The site on UbiX, a flavin prenyltransferase from Escherichia coli O157:H7, mixes charged side chains and exposed backbone with small nonpolar patches. Water already serves the polar groups well, so a binder must compensate for any hydration it strips away.

Target sequence: MKRLIVGISGASGAIYGVRLLQVLRDVTDIETHLVMSQAARQTLSLETDFSLREVQALADVTHDARDIAASISSGSFQTLGMVILPCSIKTLSGIVHSYTDGLLTRAADVVLKERRPLVLCVRETPLHLGHLRLMTQAAEIGAVIMPPVPAFYHRPQSLDDVINQTVNRVLDQFAITLPEDLFARWQGA

Starting minibinder, 85 residues: VKIDVYSDEPLSEDAREAVREGAERIVERAREEFGNDDYDLRINVFVDQSPEDPNRYKLYARAFAYLDGERKAKALITVTVRADN

Computed backbone of the complex, before any changes:
């Protein structure tokens, strides 16, 4: 059983986190652990037609962001690491400073101290120098900074193609290989 | 079979009964989909009340099949139930 922590914060791009959960939904040897910030609930409603309960059901385990005693708050709970997709500047700042006022930042802090992969899909544009310094600091303590910036060399034919590319890059960070049929179905939405 | 139910608001008695009936249908569908009666089922049910009809609930169910403590399959099952009918 391989466990992946999936965080969704309040930055624009809730659909990316939903798509990652959808792609991993039927992958039997991956156990997804979802943590959504309170702000992410609002962004989900604003940007998508997915209800909160619908998204929670895509994950194998859903954690309350207030539950600081959850399994993923402990270093002894083994995981592949954590991705925050999208990652807000607020969440980034909390991680950089180990200001763990909730489960989302606590889980990231644990992942860093256990030297497991932490991928922060920071979404903020434009960026000012303070934002760039936060990203630099996060990279210095071992996080991968991976803004959800699309590439077009695969010649996307739809918004889903663009979203799937970012999700594929996230999976690459954890060496997760999907069955080809599931991957093709996602790309051919 | 272990079933956990999640909702934002406390459910009325009628809603709880409707959800209970929906959960039975979810178990039946999970057994049909997994095709092995020896599996130990664990199911998380997420309850979503219809904004257009307060007596209608959509149940998103995450079902897991275990054999000898090892997870063998997972599925997402959705049913709609109606309270007070």

The binder lays a β-sheet across the target's helical R25 and R53 to L58, reaching the neighbouring T28, E31 and D60. All structures and binding effects described here come from computation, not measurement.

## Design 1: I26V/R71L

Due to I26V/R71L, the predicted interaction is reinforced. On strand 4, R71 forms salt bridges with target E31 and D60 and hydrogen-bonds to the backbone of T28 and I30. Leucine gives these up and rests against target T28. Binder position 26, in helix 1, has no steady target contact before or after. The contacts do not readily explain the gain, and both mutations are carried forward.

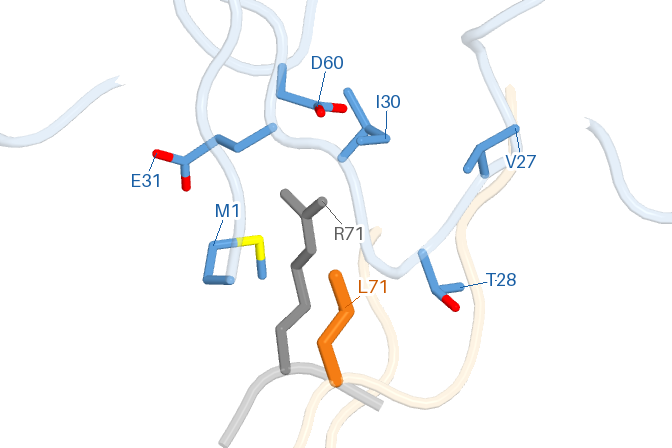
R71L near target M1, T28, I30, E31 and D60, with the old side chain gray, the new one orange and target residues blue. Here and below, any dashes link polar atoms that lie close in one sampled model; a bond that most other predictions lack is treated as absent in the text.

## Design 2: F46Q/D48G

Where F46Q/D48G is made, predicted affinity falls steeply. On strand 2, F46 covers target R53, Q56 and A57, while D48 hydrogen-bonds to target S51. Without the ring and the carboxylate, the binder cannot be placed reliably. Either loss could be responsible, and the pair is dropped.

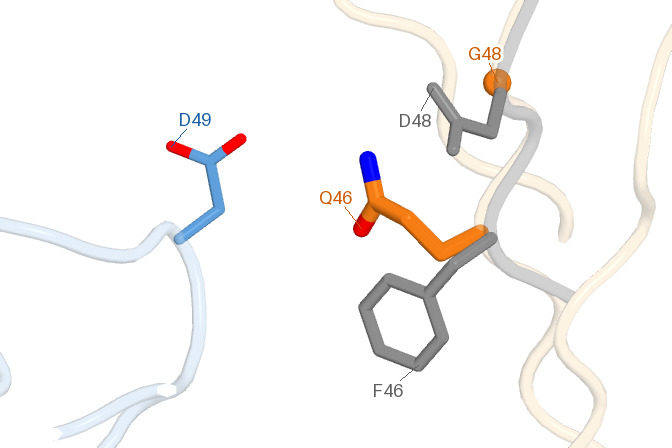
F46Q/D48G, with the old binder laid onto the new pose and target D49 drawn.

## Design 3: F64L/K72V

The pair F64L/K72V is predicted to outperform the best design so far. On strand 3, leucine lies against target D60 as phenylalanine does, and on strand 4 either residue at 72 only grazes target T28. New hydrogen bonds appear elsewhere, from binder Y66 to target E31 and from binder N44 and E70 to the backbone of target D60 and M1, respectively. Smaller side chains may let the sheet settle differently. Both mutations are kept.

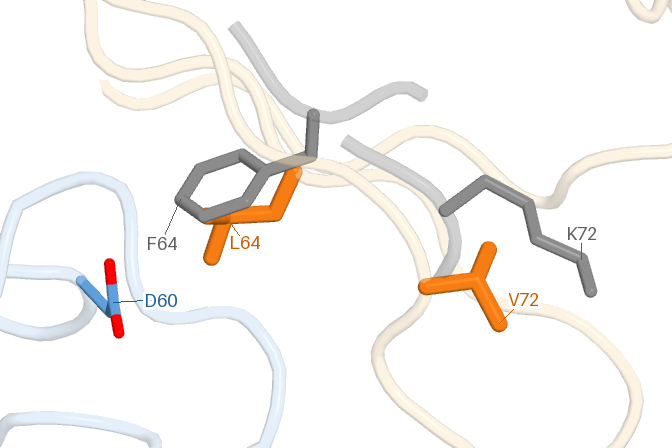
F64L/K72V, shown with target D60.

## Design 4: V47D/K74R

After V47D/K74R, the binder is expected to hold on far more loosely than the best design so far, and its placement becomes uncertain. K74, on strand 4, hydrogen-bonds to the backbone of target L24, V27 and I30 and pairs with D60. Arginine's broad tip may not fit where lysine's compact one does. V47 hardly reaches the target, but aspartate there could destabilize strand 2, so the cause is unresolved.

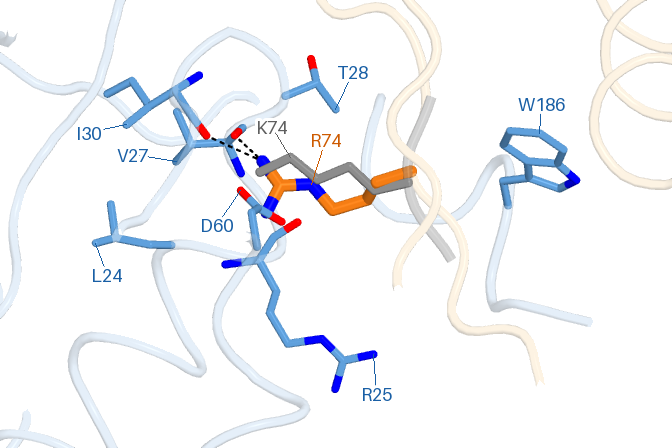
K74R among target L24, V27, T28, I30 and D60.

## Design 5: R62V

Set against the best design so far, R62V is computed to be far worse. From strand 3, arginine hydrogen-bonds to the backbone of target R25 and forms a salt bridge with D60. Valine touches target A57 and D60 but can supply neither bond, which suggests that nonpolar contact is a poor substitute here.

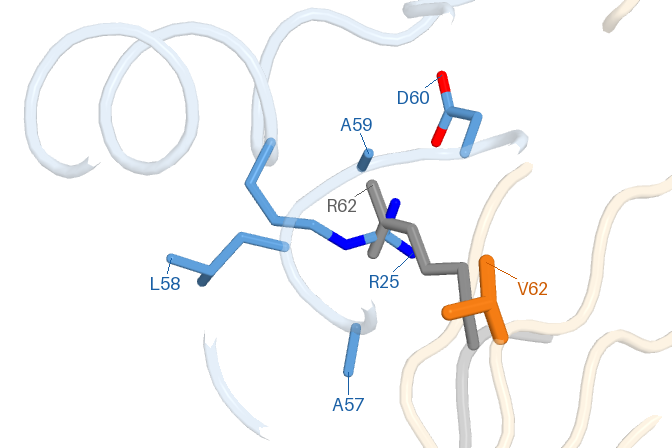
R62V beside target R25, A57, L58 and D60.

## Design 6: V26I/L71R

Due to V26I/L71R, which restores two starting residues, the modelled interaction is undermined. R71 regains its salt bridges with target E31 and D60, while the hydrogen bonds from binder N44, Y66 and E70 disappear. I26 has no lasting contact with the target. This pair alone cannot show which reversal matters.

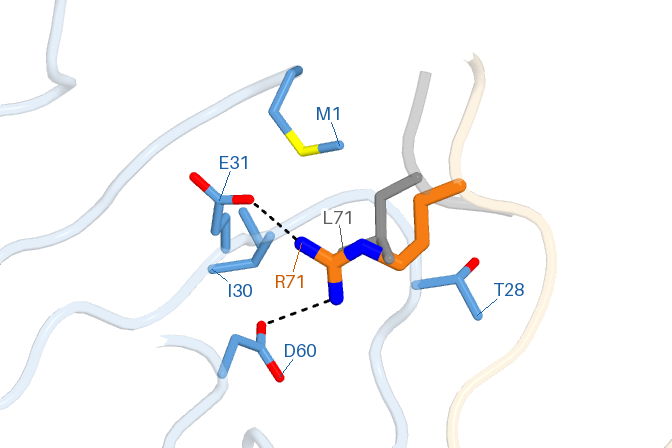
L71R with target M1, T28, I30, E31 and D60.

## Design 7: L71R

Where L71R is made alone, predicted affinity is preserved. Arginine pairs with target E31 and D60 and bonds to the backbone of T28 and I30, but binder N44 and Y66 lose their hydrogen bonds, apparently an even trade. By comparison, V26I is the likely cause of the loss in design 6, perhaps through packing within the binder. L71 stays.

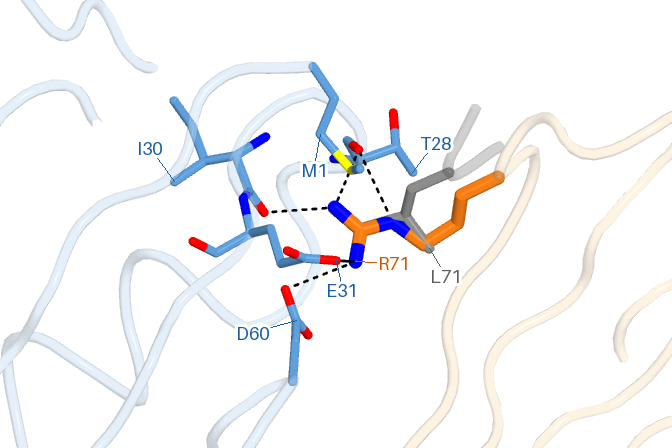
L71R facing target T28, I30, E31 and D60.

## Design 8: D8E/E32R

The pair D8E/E32R roughly matches the best design so far in predicted binding. The binder's loop residue D8 forms a salt bridge with target R53, and the longer glutamate reaches R41 as well. The charge reversal in helix 1 involves no steady target contact. The extra bridge brings no evident net benefit, and neither mutation is kept.

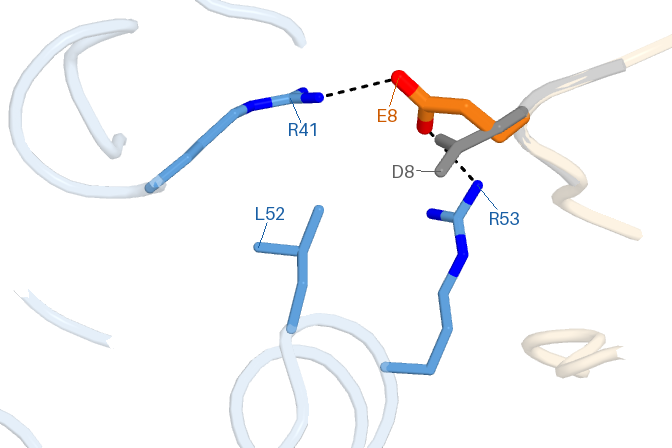
D8E near target R41, L52 and R53.

## Design 9: D37P/Q49R

After D37P/Q49R, the binder is expected to hold on about as tightly as the best design so far. Neither loop position 37 nor position 49 on strand 2 engages the target consistently, before or after, which fits the neutral result. Both are left as they were.

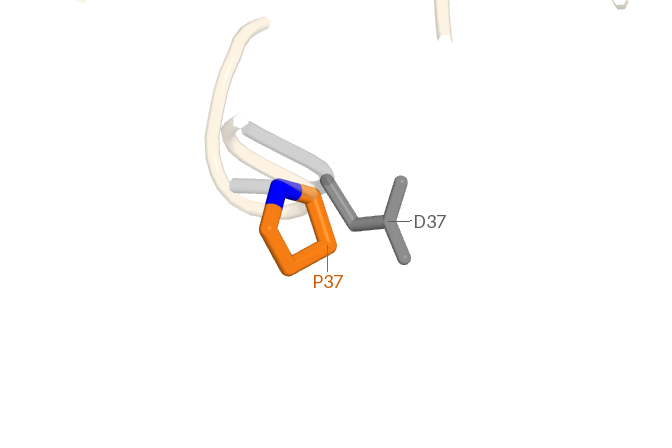
D37P, with no target residue close enough to draw.

## Design 10: F46V

Compared with the best design so far, F46V is predicted to be worse. The phenyl ring spans target R53, Q56, A57 and T62, whereas valine reaches only R53 and Q56. Binder D48 also loses its bond to target S51, and binder L76 its contact with A57. A broad side chain seems to help seat the sheet on this helix.

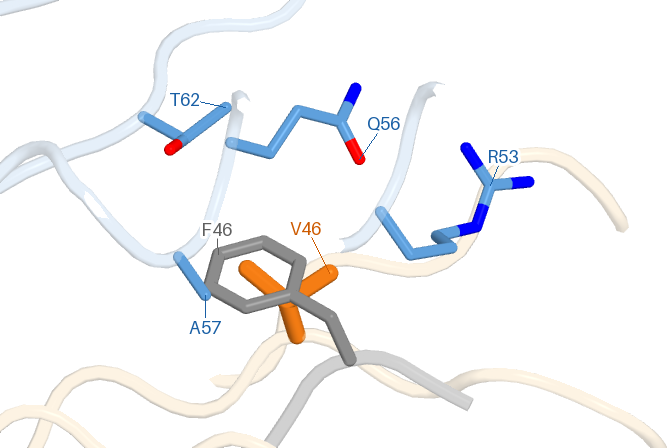
F46V against target R53, Q56, A57 and T62.

## Design 11: Y66I

With Y66I, the computed interaction is essentially undisturbed. Tyrosine on strand 3 hydrogen-bonds to target E31, while isoleucine finds no steady partner. That bond appears dispensable, possibly because water serves the glutamate equally well. Y66 is retained.

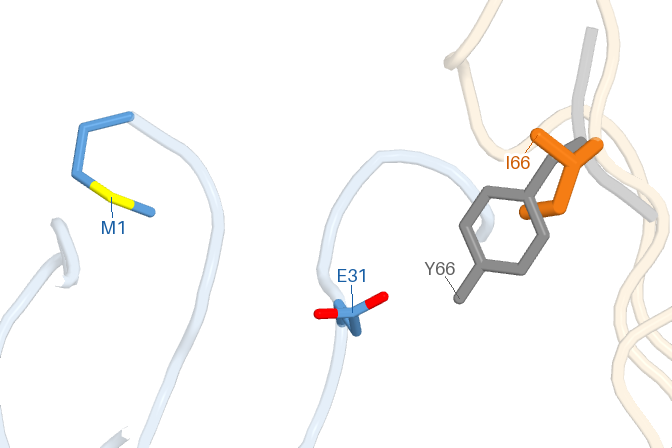
Y66I near target M1 and E31.

## Design 12: L76Q

Where L76Q is made, predicted affinity drops sharply. Leucine on strand 4 sits against target A57, whose methyl group offers a nonpolar foothold. Glutamine only brushes target R25, A57 and L58. Its amide probably pays for leaving water without gaining a hydrogen bond in return.

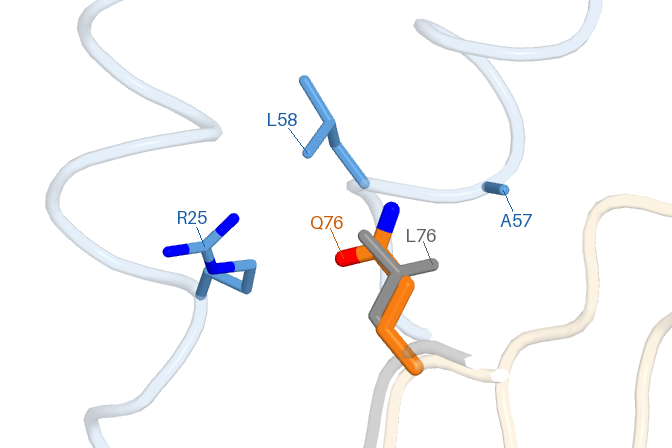
L76Q beside target R25, A57 and L58.

## Design 13: E70L/K74W

The pair E70L/K74W is predicted to underperform the best design so far by a wide margin, and no dependable binding geometry emerges. Before mutation, E70 on strand 4 bonds to the backbone of target M1, and K74 to that of target L24, V27 and I30. Bulky, neutral tryptophan cannot reproduce lysine's network or its salt bridge with target D60. That is a plausible cause, though E70L may contribute.

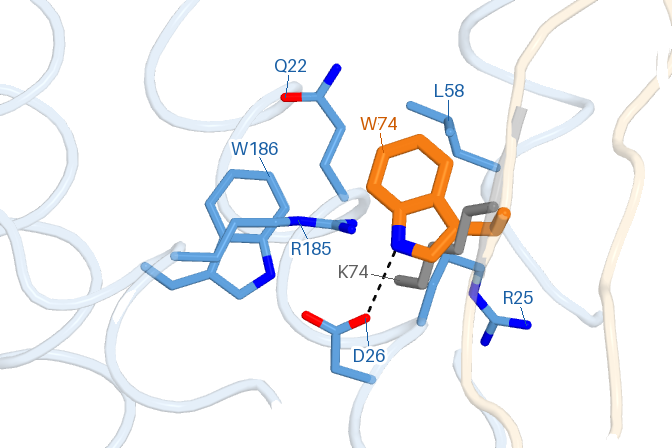
K74W, with the old binder laid onto the new pose and target Q22, R25, D26, L58, R185 and W186 drawn.

## Design 14: D8W

After D8W, the modelled binder holds on more loosely than the best design so far. Tryptophan lies against target R41, L52 and R53 but forfeits the salt bridge with R53. Beside these arginines, negative charge seems to be worth more than added surface.

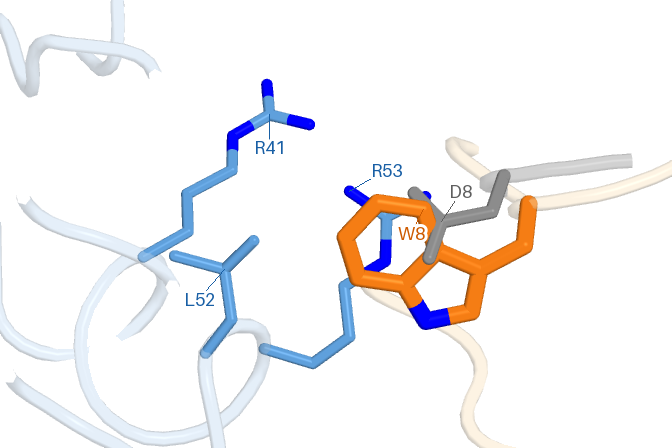
D8W among target R41, L52 and R53.

## Design 15: L71V

Measured against the best design so far in the predictions, L71V is about equivalent. The side chain trades contact with target E31 for contact with M1, and binder Y66 and E70 lose their hydrogen bonds at no clear cost. This edge of the interface appears tolerant, and leucine remains.

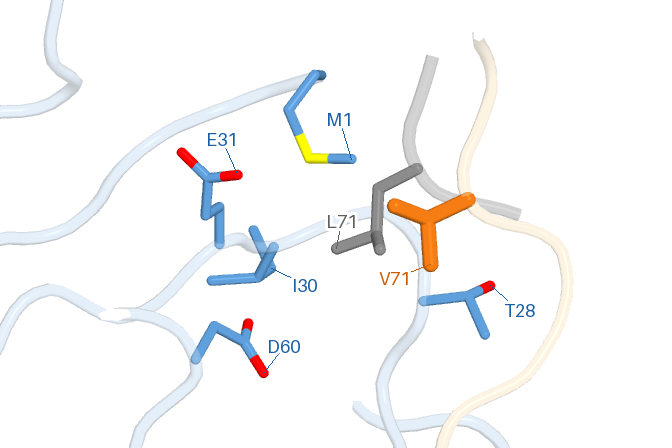
L71V near target M1, T28, I30, E31 and D60.

## Design 16: V72I

Due to V72I, the predicted interaction is strengthened. Isoleucine, like valine, only skims target T28, and the new contact lies elsewhere, between binder E70 and target M1. Both β-branched residues suit a strand, and the larger may adjust how strand 4 sits, but the contacts explain little. The mutation is carried forward.

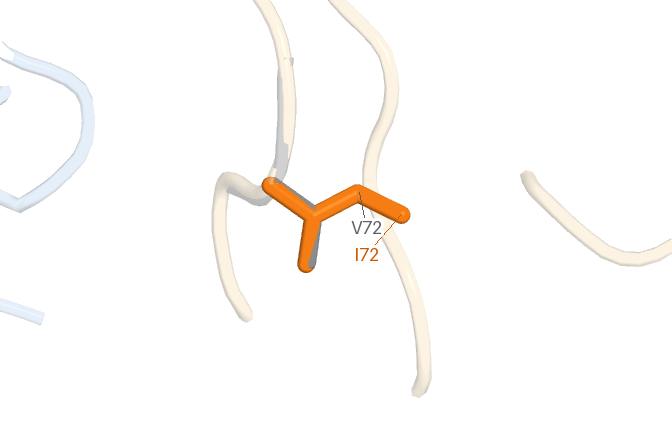
V72I, with no target residue near enough to be shown.

## Design 17: D8W/R62D

Where D8W/R62D is made, computed affinity plunges, and the binder's position is no longer trustworthy. The mutations remove the charges that pair with target R53 and D60. In the original arrangement, aspartate at 62 would also face the like charge of target D60. Since D8W alone causes a smaller loss in design 14, the charge reversal probably adds to the damage.

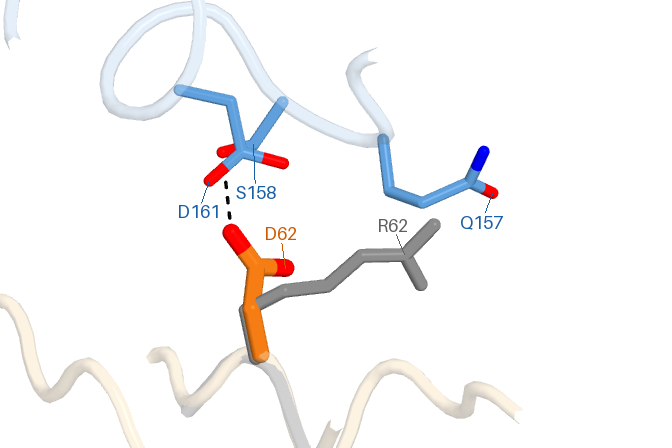
R62D, with the old binder laid onto the new pose and target Q157, S158 and D161 drawn.

## Design 18: D8E/V26I

The pair D8E/V26I is predicted to underperform the best design so far. Glutamate again bridges to target R41 as well as R53, and binder position 26 still has no steady partner on the target. Because D8E is tolerated in design 8, suspicion falls once more on V26I, for reasons the interface contacts do not reveal.

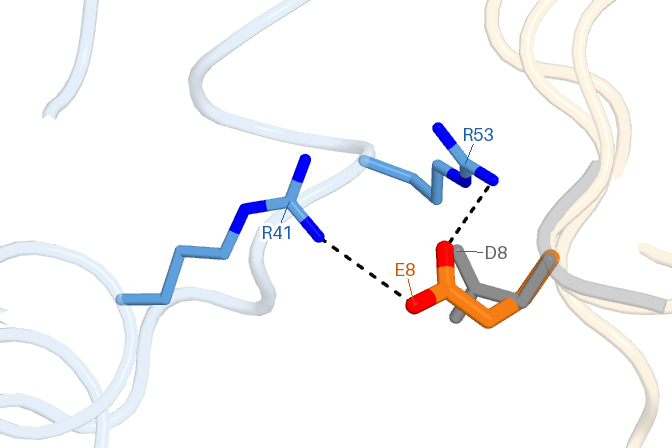
D8E with target R41 and R53.

## What the site asks of a binder

The best design overall is design 16, which differs from the start by I26V/F64L/R71L/K72I and is predicted to bind far better, with a confidently modelled interface.

Final sequence: VKIDVYSDEPLSEDAREAVREGAERVVERAREEFGNDDYDLRINVFVDQSPEDPNRYKLYARALAYLDGELIAKALITVTVRADN

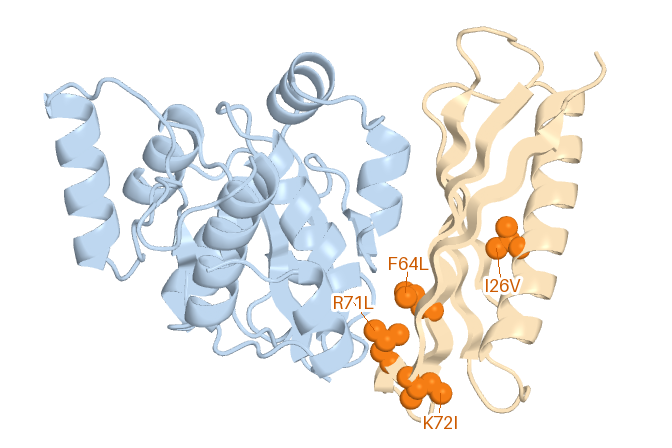
The final complex, with the target pale blue, the binder pale orange and side chains that differ from the start as orange spheres.

The predictions favor positive hydrogen-bond donors that serve both target D60 and the exposed backbone between L24 and I30. Binder R62 and K74 fill this role, although K74 is only ever changed alongside another residue. Over the target helix bearing A57, they favor nonpolar cover, with a broad ring at binder position 46 and leucine at 76. Near target R53, they favor an acid at binder position 8.

The gains come around these anchors, with valine at binder position 26, isoleucine at 72 and possibly leucine at 64, which is never tested alone. Binder positions 66 and 71 tolerate the replacements tried, and extra salt bridges from 8 or 71 bring no clear advantage. The changes to avoid, by these predictions, are removing the charge at 8 or 62, shrinking the ring at 46, making 76 polar and probably replacing the lysine at 74.